The binder covered a surface of the target, a DUF2325 domain-containing protein, made up largely of one helix, the loop after it and a neighbouring strand. Hydrophobic side chains ran along the helix, with charged ones beside them.

Target sequence: MNVLLLGRKGVVVEEARRRLGLSGVRLYGGSNIDDVRRVFDEAPIDHVVMGAGIDLPARLEIVREIFLRSDTTTVHLKDVASGPEGFLPFVRSVLAGLRGQALDALGASR

Starting binder, 75 residues: MSERRRRLAEEVRELVREARRRGLSDEEQLQKLIRILRRYGVYFVPGNPDPEAARRSRDILKFVLDILLEEMRAQ

The two are predicted to dock like this:
């Protein structure tokens, strides 16, 4: 599973990977539409999670670019109310939801 | 284009024009957009992690994004 994380100052992928602690997920990072274009050229991206620190017009341009490139990629915008500290918890929630079809079988063991 | 989509397009354009006139912040604009989308049953709510809901809303959201971006570019 390939997931792109977008934040205003970019995303430190190694730190995010360590803190999320999820196996079977490849994380990509970026901050702008050029990064999105580059990442989508390198790998098929299943899910994109965007922080609220990116300006609204830029966020919307990114979503539109993703929709032009892929019919299957999902895009998730973090809300402002959860603040900057809510980004990785939100990413974790998105990734847990993606496992949701098997979550009942796995979630009870952990 | 359905009458429902025509109405949605009008509301979205008016939101962008209002934001310009009043100098609304990005957060205020997004919240107002979410309220509009909710009235049309469109599942695009920041903070909701459900990917299946995101897929179901893709087509109407793409329609809305086209309108928003066109209006933001118009001076």
């Amino acid at each position: 599973m390939n997931v792109l994380l977008l934040g205003r100052k970019g995303v430190v992928v190694e730190e995010a990977r360590r803190r999320l602690g999820l196996s079977g997920v490849r994380l990509y990072g970026g901050s702008n539409i050029d990064d999105v274009r580059r990442v989508f050229d390198e790998a098929p991206i299943d899910h994109v999670v965007m922080g609220a620190g990116i300006d609204l017009p830029a966020r919307l341009e990114i979503v539109r670019e993703i929709f032009l490139r892929s019919d299957t990629t999902t895009v998730h915008l973090k809300d402002v109310a959860s603040g900057p500290e809510g980004f990785l918890p939100f990413v974790r929630s998105v990734l847990a939801g993606l496992r949701g079809q098997a979550l009942d079988a796995l979630g009870a063991s952990r | 284009m359905s009458e429902r989509r025509r109405r949605l397009a009008e509301e979205v354009r008016e939101l962008v024009r209002e934001a310009r006139r009043r100098g609304l912040s990005d957060e205020e604009q997004l919240q107002k957009l979410i309220r509009i989308l909710r009235r049309y049953g469109v599942y695009f709510v920041p903070g909701n992690p459900d990917p299946e809901a995101a897929r179901r809303s893709r087509d109407i959201l793409k329609f809305v994004l086209d309108i928003l971006l066109e209006e933001m570019r118009a001076q």

Every structure and binding effect described here was computed, and nothing was measured. Each mutant was compared with the baseline, the best design up to that point, and its substitutions were carried forward only if it ranked better.

## Positions 48 and 58

The first mutant, p.Asn48Ser/p.Arg58Val, ranked about level with the baseline. Ser48, in the binder's loop, only grazed target Leu98. In helix 3, Arg58 had hydrogen-bonded to the target backbone at Phe67 and Ser70 and formed a salt bridge with target Asp71. Valine kept only the packing on Phe67, but binder Lys62 took over the salt bridge, perhaps offsetting the loss.

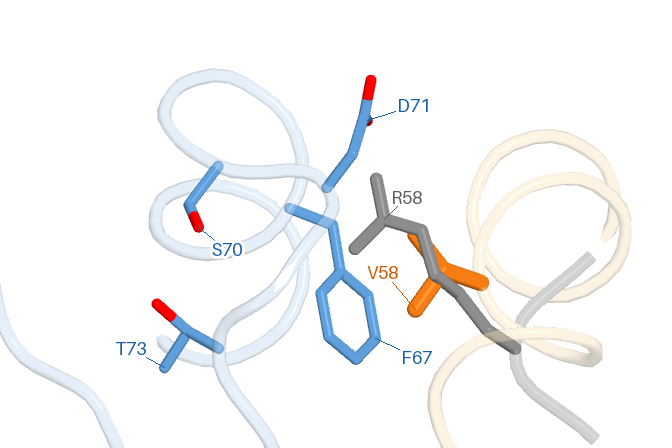
The p.Arg58Val site with target Phe67, Ser70 and Asp71, showing the old side chain in gray, the new in orange and the target in blue. Each close-up shows one of several predicted models, with close polar atoms joined by dashes; the text follows the consensus of the predictions, so the two can differ.

## Position 69

With p.Leu69Ala, the design ranked worse. This helix 3 leucine had lain against target Leu60, Glu61 and Arg64. The mutant could not be placed reliably on the target, possibly because alanine was too short to cover that patch.

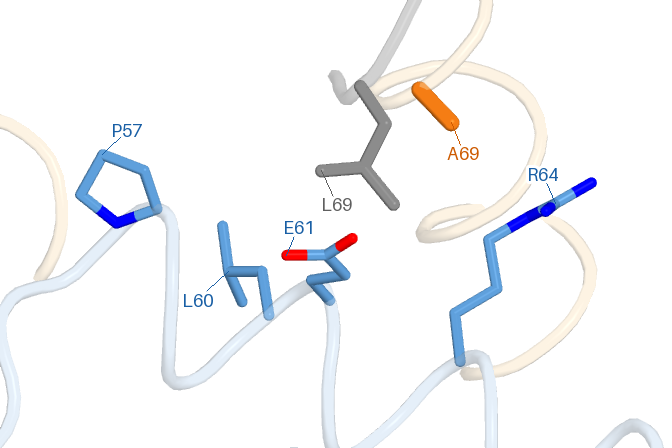
The p.Leu69Ala site with target Pro57, Leu60, Glu61 and Arg64.

## Position 26

The p.Asp26Phe mutant ranked worse. Asp26, in helix 2, had rested on target Leu56 and hydrogen-bonded to its backbone. A phenylalanine side chain cannot make that bond, which may be why no dependable binding arrangement emerged.

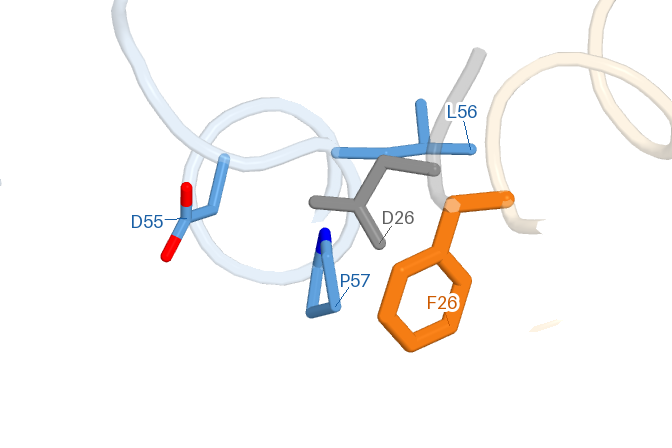
The p.Asp26Phe site with target Asp55, Leu56 and Pro57.

## Position 55

Introducing p.Arg55Tyr left the ranking essentially unchanged. The helix 3 arginine had only brushed target Thr72 and Thr74, and tyrosine did little more at target Asp71. Added packing by binder Phe44 and Asp66 brought no evident benefit.

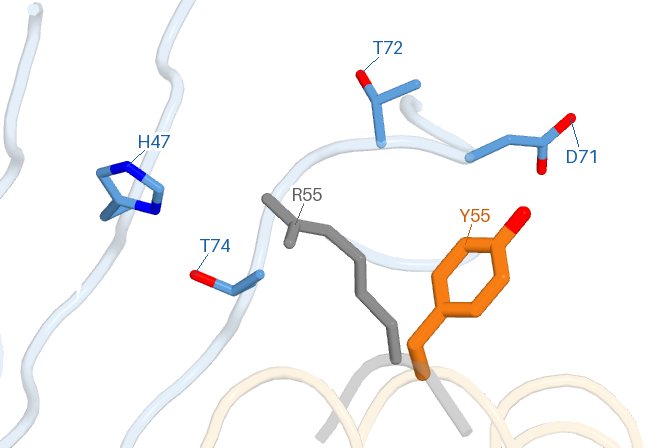
The p.Arg55Tyr site with target Asp71, Thr72 and Thr74.

## Position 62

The p.Lys62Ile mutant ranked better and became the baseline. From helix 3, lysine had packed on target Phe67, whereas isoleucine reached Leu68 too. A branched hydrocarbon probably suited this oily pair better than a charged chain. The binder also shifted: its Phe44 met target Val63, while its Arg58 lost the bond to target Ser70 and its Leu69 left target Arg64.

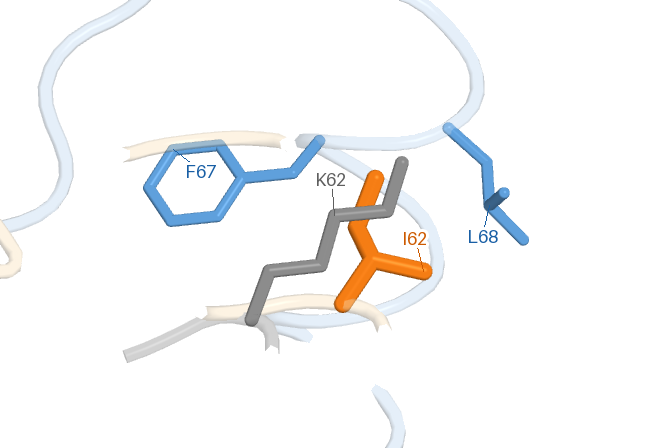
The p.Lys62Ile site with target Phe67 and Leu68.

## Position 66

Next, p.Asp66Ser ranked better and was kept. In helix 3, a salt bridge to target Arg64 gave way to a hydrogen bond with the same residue, and binder Arg58 regained its bond to the backbone of target Ser70. Exposed salt bridges often contribute little, so a small polar group may have been enough.

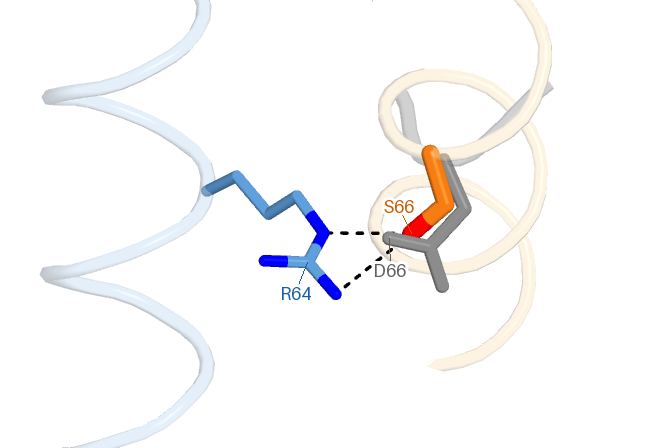
The p.Asp66Ser site with target Arg64.

## Position 69

The p.Leu69Pro mutant ranked worse. Leucine had by now been covering target Pro57, Leu60 and Glu61, and proline reached only Glu61. Binder Ser66 also lost its hydrogen bond to target Arg64. Like alanine, proline lacked leucine's reach, and it may have distorted helix 3 as well.

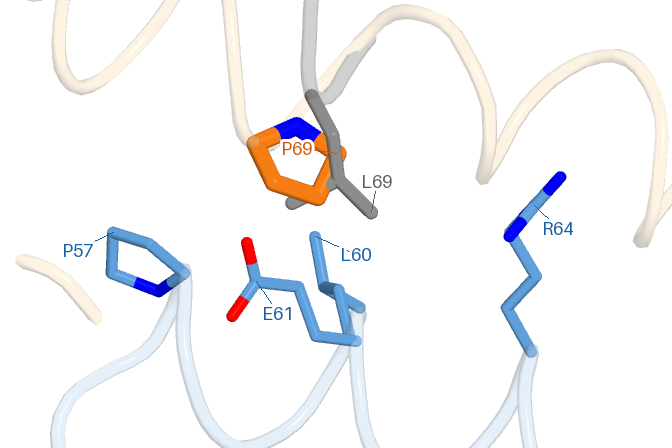
The p.Leu69Pro site with target Pro57, Leu60, Glu61 and Arg64.

## Position 45

With p.Val45Pro, the design ranked better, giving a new baseline. The loop valine had made no lasting contact, and proline only skimmed target Phe67 and Val75, while binder Arg73 lost its salt bridge to target Glu61. These contacts did not explain the gain, though proline may have stiffened the loop in a useful shape.

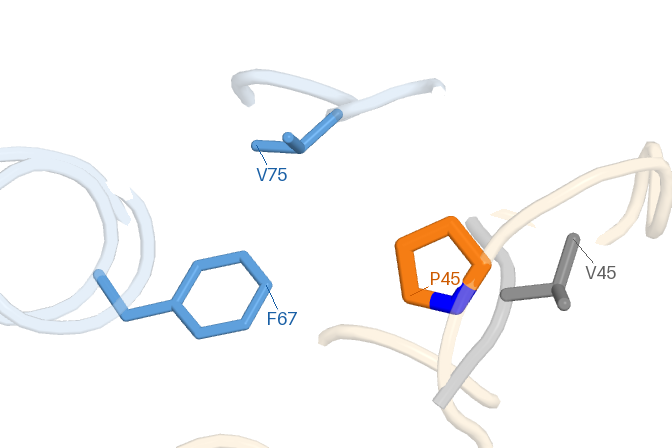
The p.Val45Pro site with target Phe67 and Val75.

## Position 58

The p.Arg58Gln mutant ranked worse. Glutamine still packed on target Phe67 and Asp71, but it hydrogen-bonded to the target backbone at Ser70, where arginine had engaged Phe67 and Leu68. In this baseline, a long, positive side chain may have better suited the carbonyls exposed at the end of the target helix.

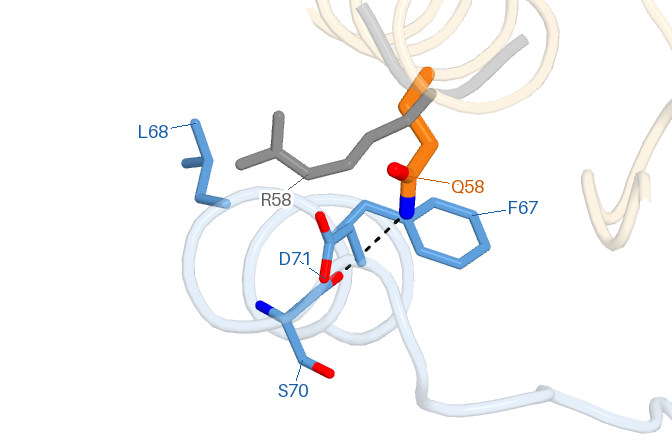
The p.Arg58Gln site with target Phe67, Leu68, Ser70 and Asp71.

## Position 26

With p.Asp26Met, the design ranked far worse, and its placement on the target was uncertain. Methionine, like phenylalanine, offered hydrophobic bulk where aspartate had bonded to the backbone of target Leu56. That bond seemed to matter more than a greasier partner for the leucine.

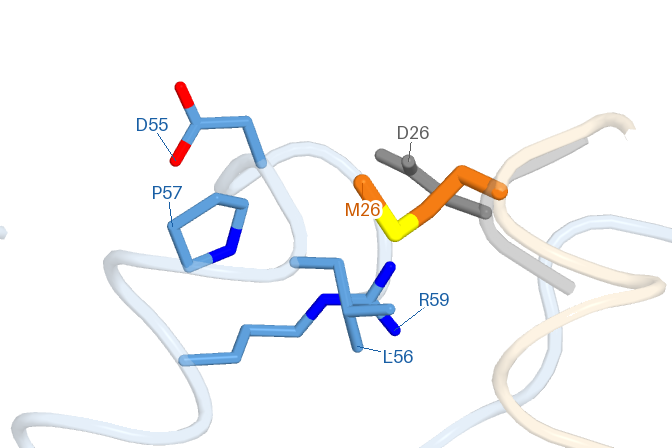
The p.Asp26Met mutant laid onto the earlier design's pose, with target Asp55, Leu56, Pro57 and Arg59.

## Positions 46 and 58

The pair p.Pro46Val/p.Arg58Phe ranked worse. In the loop, Val46 packed on target Leu77, which proline had hardly reached. Phe58 kept the packing on target Phe67 and Asp71 but gave up arginine's hydrogen bonds to the backbone. That loss was a plausible cause, although the substitutions were not tested separately.

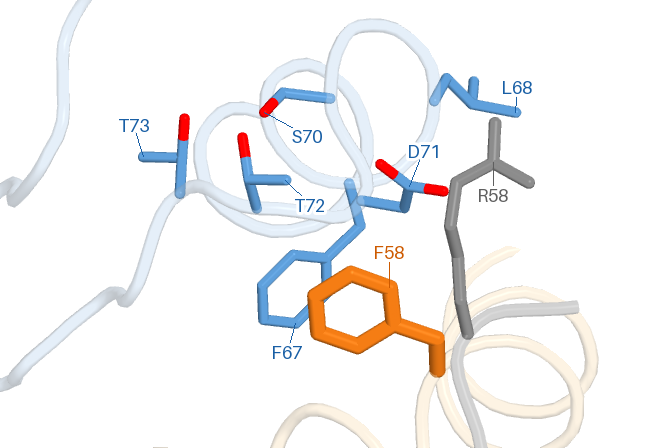
The p.Arg58Phe site with target Phe67, Leu68, Ser70 and Asp71.

## Positions 58 and 65

Combining p.Arg58His/p.Leu65Ser gave a mutant that ranked far worse and had no trustworthy docked structure. Histidine shortened the side chain that had bonded to the target backbone. Serine replaced a helix 3 leucine that had nestled against target Leu60, Val63 and Arg64. Either change, or both, could have been responsible.

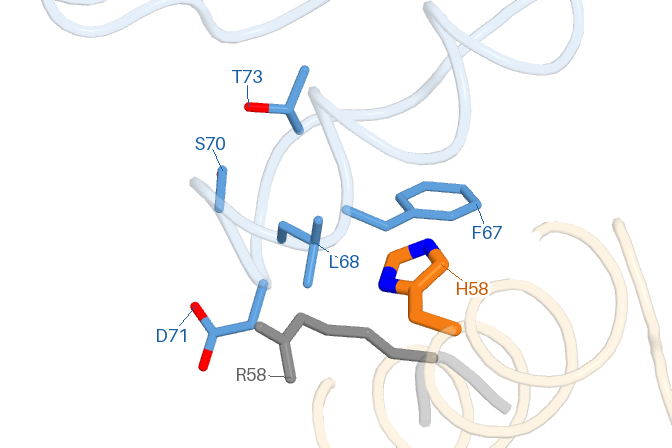
The p.Arg58His site, with the mutant laid onto the earlier design's pose, beside target Phe67, Leu68, Ser70 and Asp71.

## Position 26

The p.Asp26Asn mutant ranked worse. Asparagine, nearly identical in shape, still packed on target Leu56 but lost the hydrogen bond, even as binder Arg73 recovered its salt bridge to target Glu61. Leu56 began the target helix, where free backbone NH groups tend to favor a negative partner. All three replacements lacked that charge, suggesting that aspartate capped the helix.

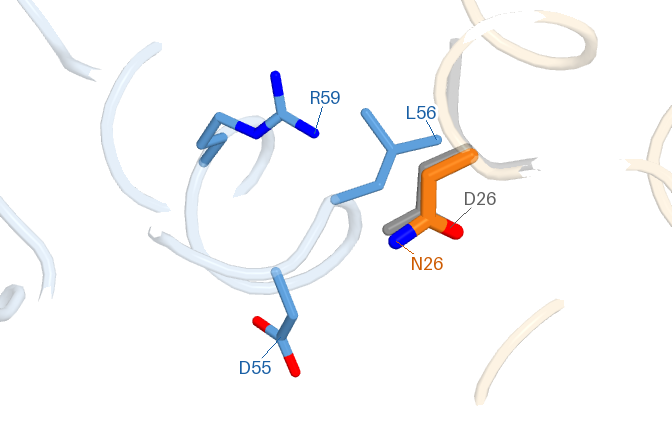
The p.Asp26Asn site with target Asp55, Leu56 and Arg59.

## Position 61

The p.Leu61Ile mutant ranked better and took over as the baseline. Both side chains packed on target Phe67 from helix 3, and the new contact appeared elsewhere, between binder Pro45 and target Leu77. Isoleucine's different branching may have let the loop settle closer to the target strand.

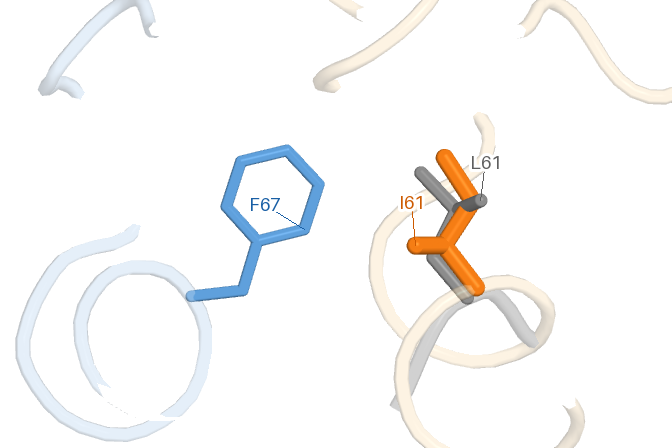
The p.Leu61Ile site with target Phe67.

## Positions 20 and 46

Together, p.Arg20Ala/p.Pro46Val ranked better, and both were retained. Position 20, in helix 1, had no persistent target contact before or after. Pro46 had been lying on target Phe67 and Val75, whereas valine packed on Leu77 and Asp79. Binder Pro45 moved its packing from target Leu77 to Val75, and both it and binder Gly47 formed backbone-to-backbone hydrogen bonds with Leu77.

This strand-like pairing offered a plausible explanation, but neither substitution was tested alone. Val46 had also appeared in a mutant that ranked worse, with a different partner and baseline.

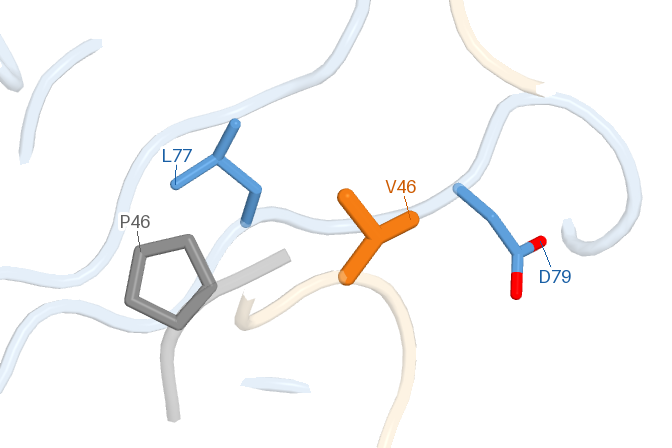
The p.Pro46Val site, with the old binder laid onto the new pose, beside target Leu77 and Asp79.

## Position 66

The reversion p.Ser66Asp made no appreciable difference to the ranking. Aspartate restored a salt bridge and packing with target Arg64 in place of serine's hydrogen bond. Serine's earlier advantage therefore seemed to depend on the surrounding design.

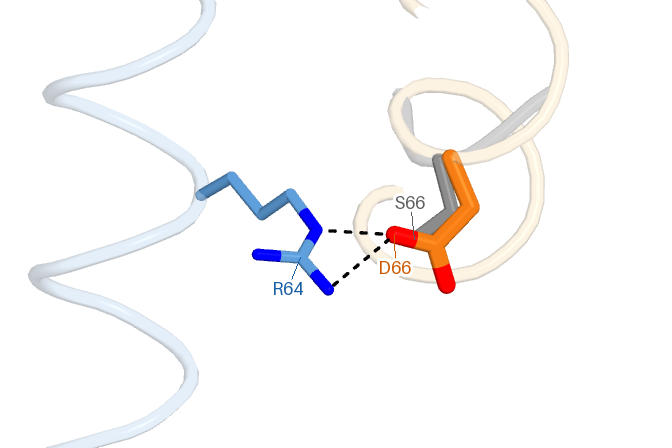
The p.Ser66Asp site with target Arg64.

## Position 61

The p.Ile61Phe mutant ranked far worse. The ring still packed on target Phe67, but the binder's loop suffered: Phe44 lost target Leu60, while Val46 lost its packing and Gly47 its backbone bond with target Leu77. As the leucine-to-isoleucine change had hinted, shape here appeared to govern the loop's fit, and the larger ring probably crowded it.

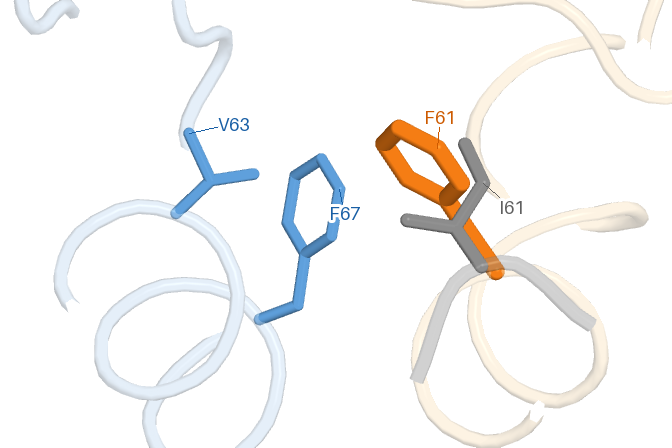
The p.Ile61Phe site with target Val63 and Phe67.

## What the target wanted

The best design carried p.Arg20Ala/p.Val45Pro/p.Pro46Val/p.Leu61Ile/p.Lys62Ile/p.Asp66Ser. It ranked far better than the start, and its interface was predicted with confidence.

Final binder: MSERRRRLAEEVRELVREAARRGLSDEEQLQKLIRILRRYGVYFPVGNPDPEAARRSRDIIIFVLSILLEEMRAQ

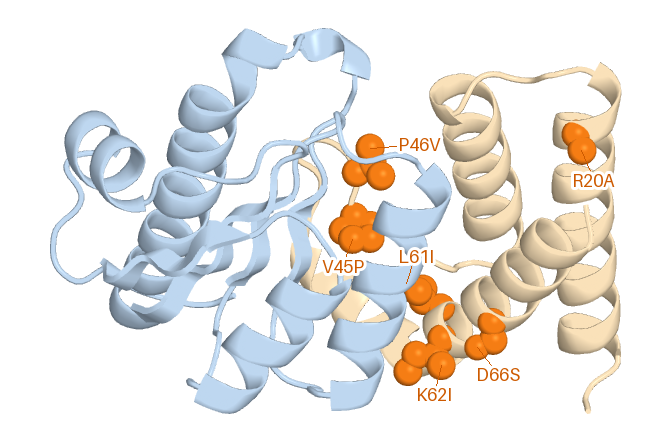
The final complex, with the target in pale blue, the binder in pale orange and the side chains that differ from the start as orange spheres.

The predictions favored an aliphatic face on binder helix 3, with Ile61 and Ile62 against target Phe67 and Leu69 over target Pro57, Leu60 and Glu61. Binder Leu65 lay between them, though it was never changed alone. At the ends of the target helix, they favored charged hydrogen-bonding partners: binder Asp26 at the start and, at least in the later designs, binder Arg58 at the finish. Binder position 66 accepted serine or aspartate opposite target Arg64.

In the binder's loop, the favored designs had Pro45 and, in the end, Val46, with the backbone paired to target Leu77. The changes to avoid, by these predictions, were an uncharged residue at binder position 26, a short side chain or proline at 69, and an aromatic ring at 61.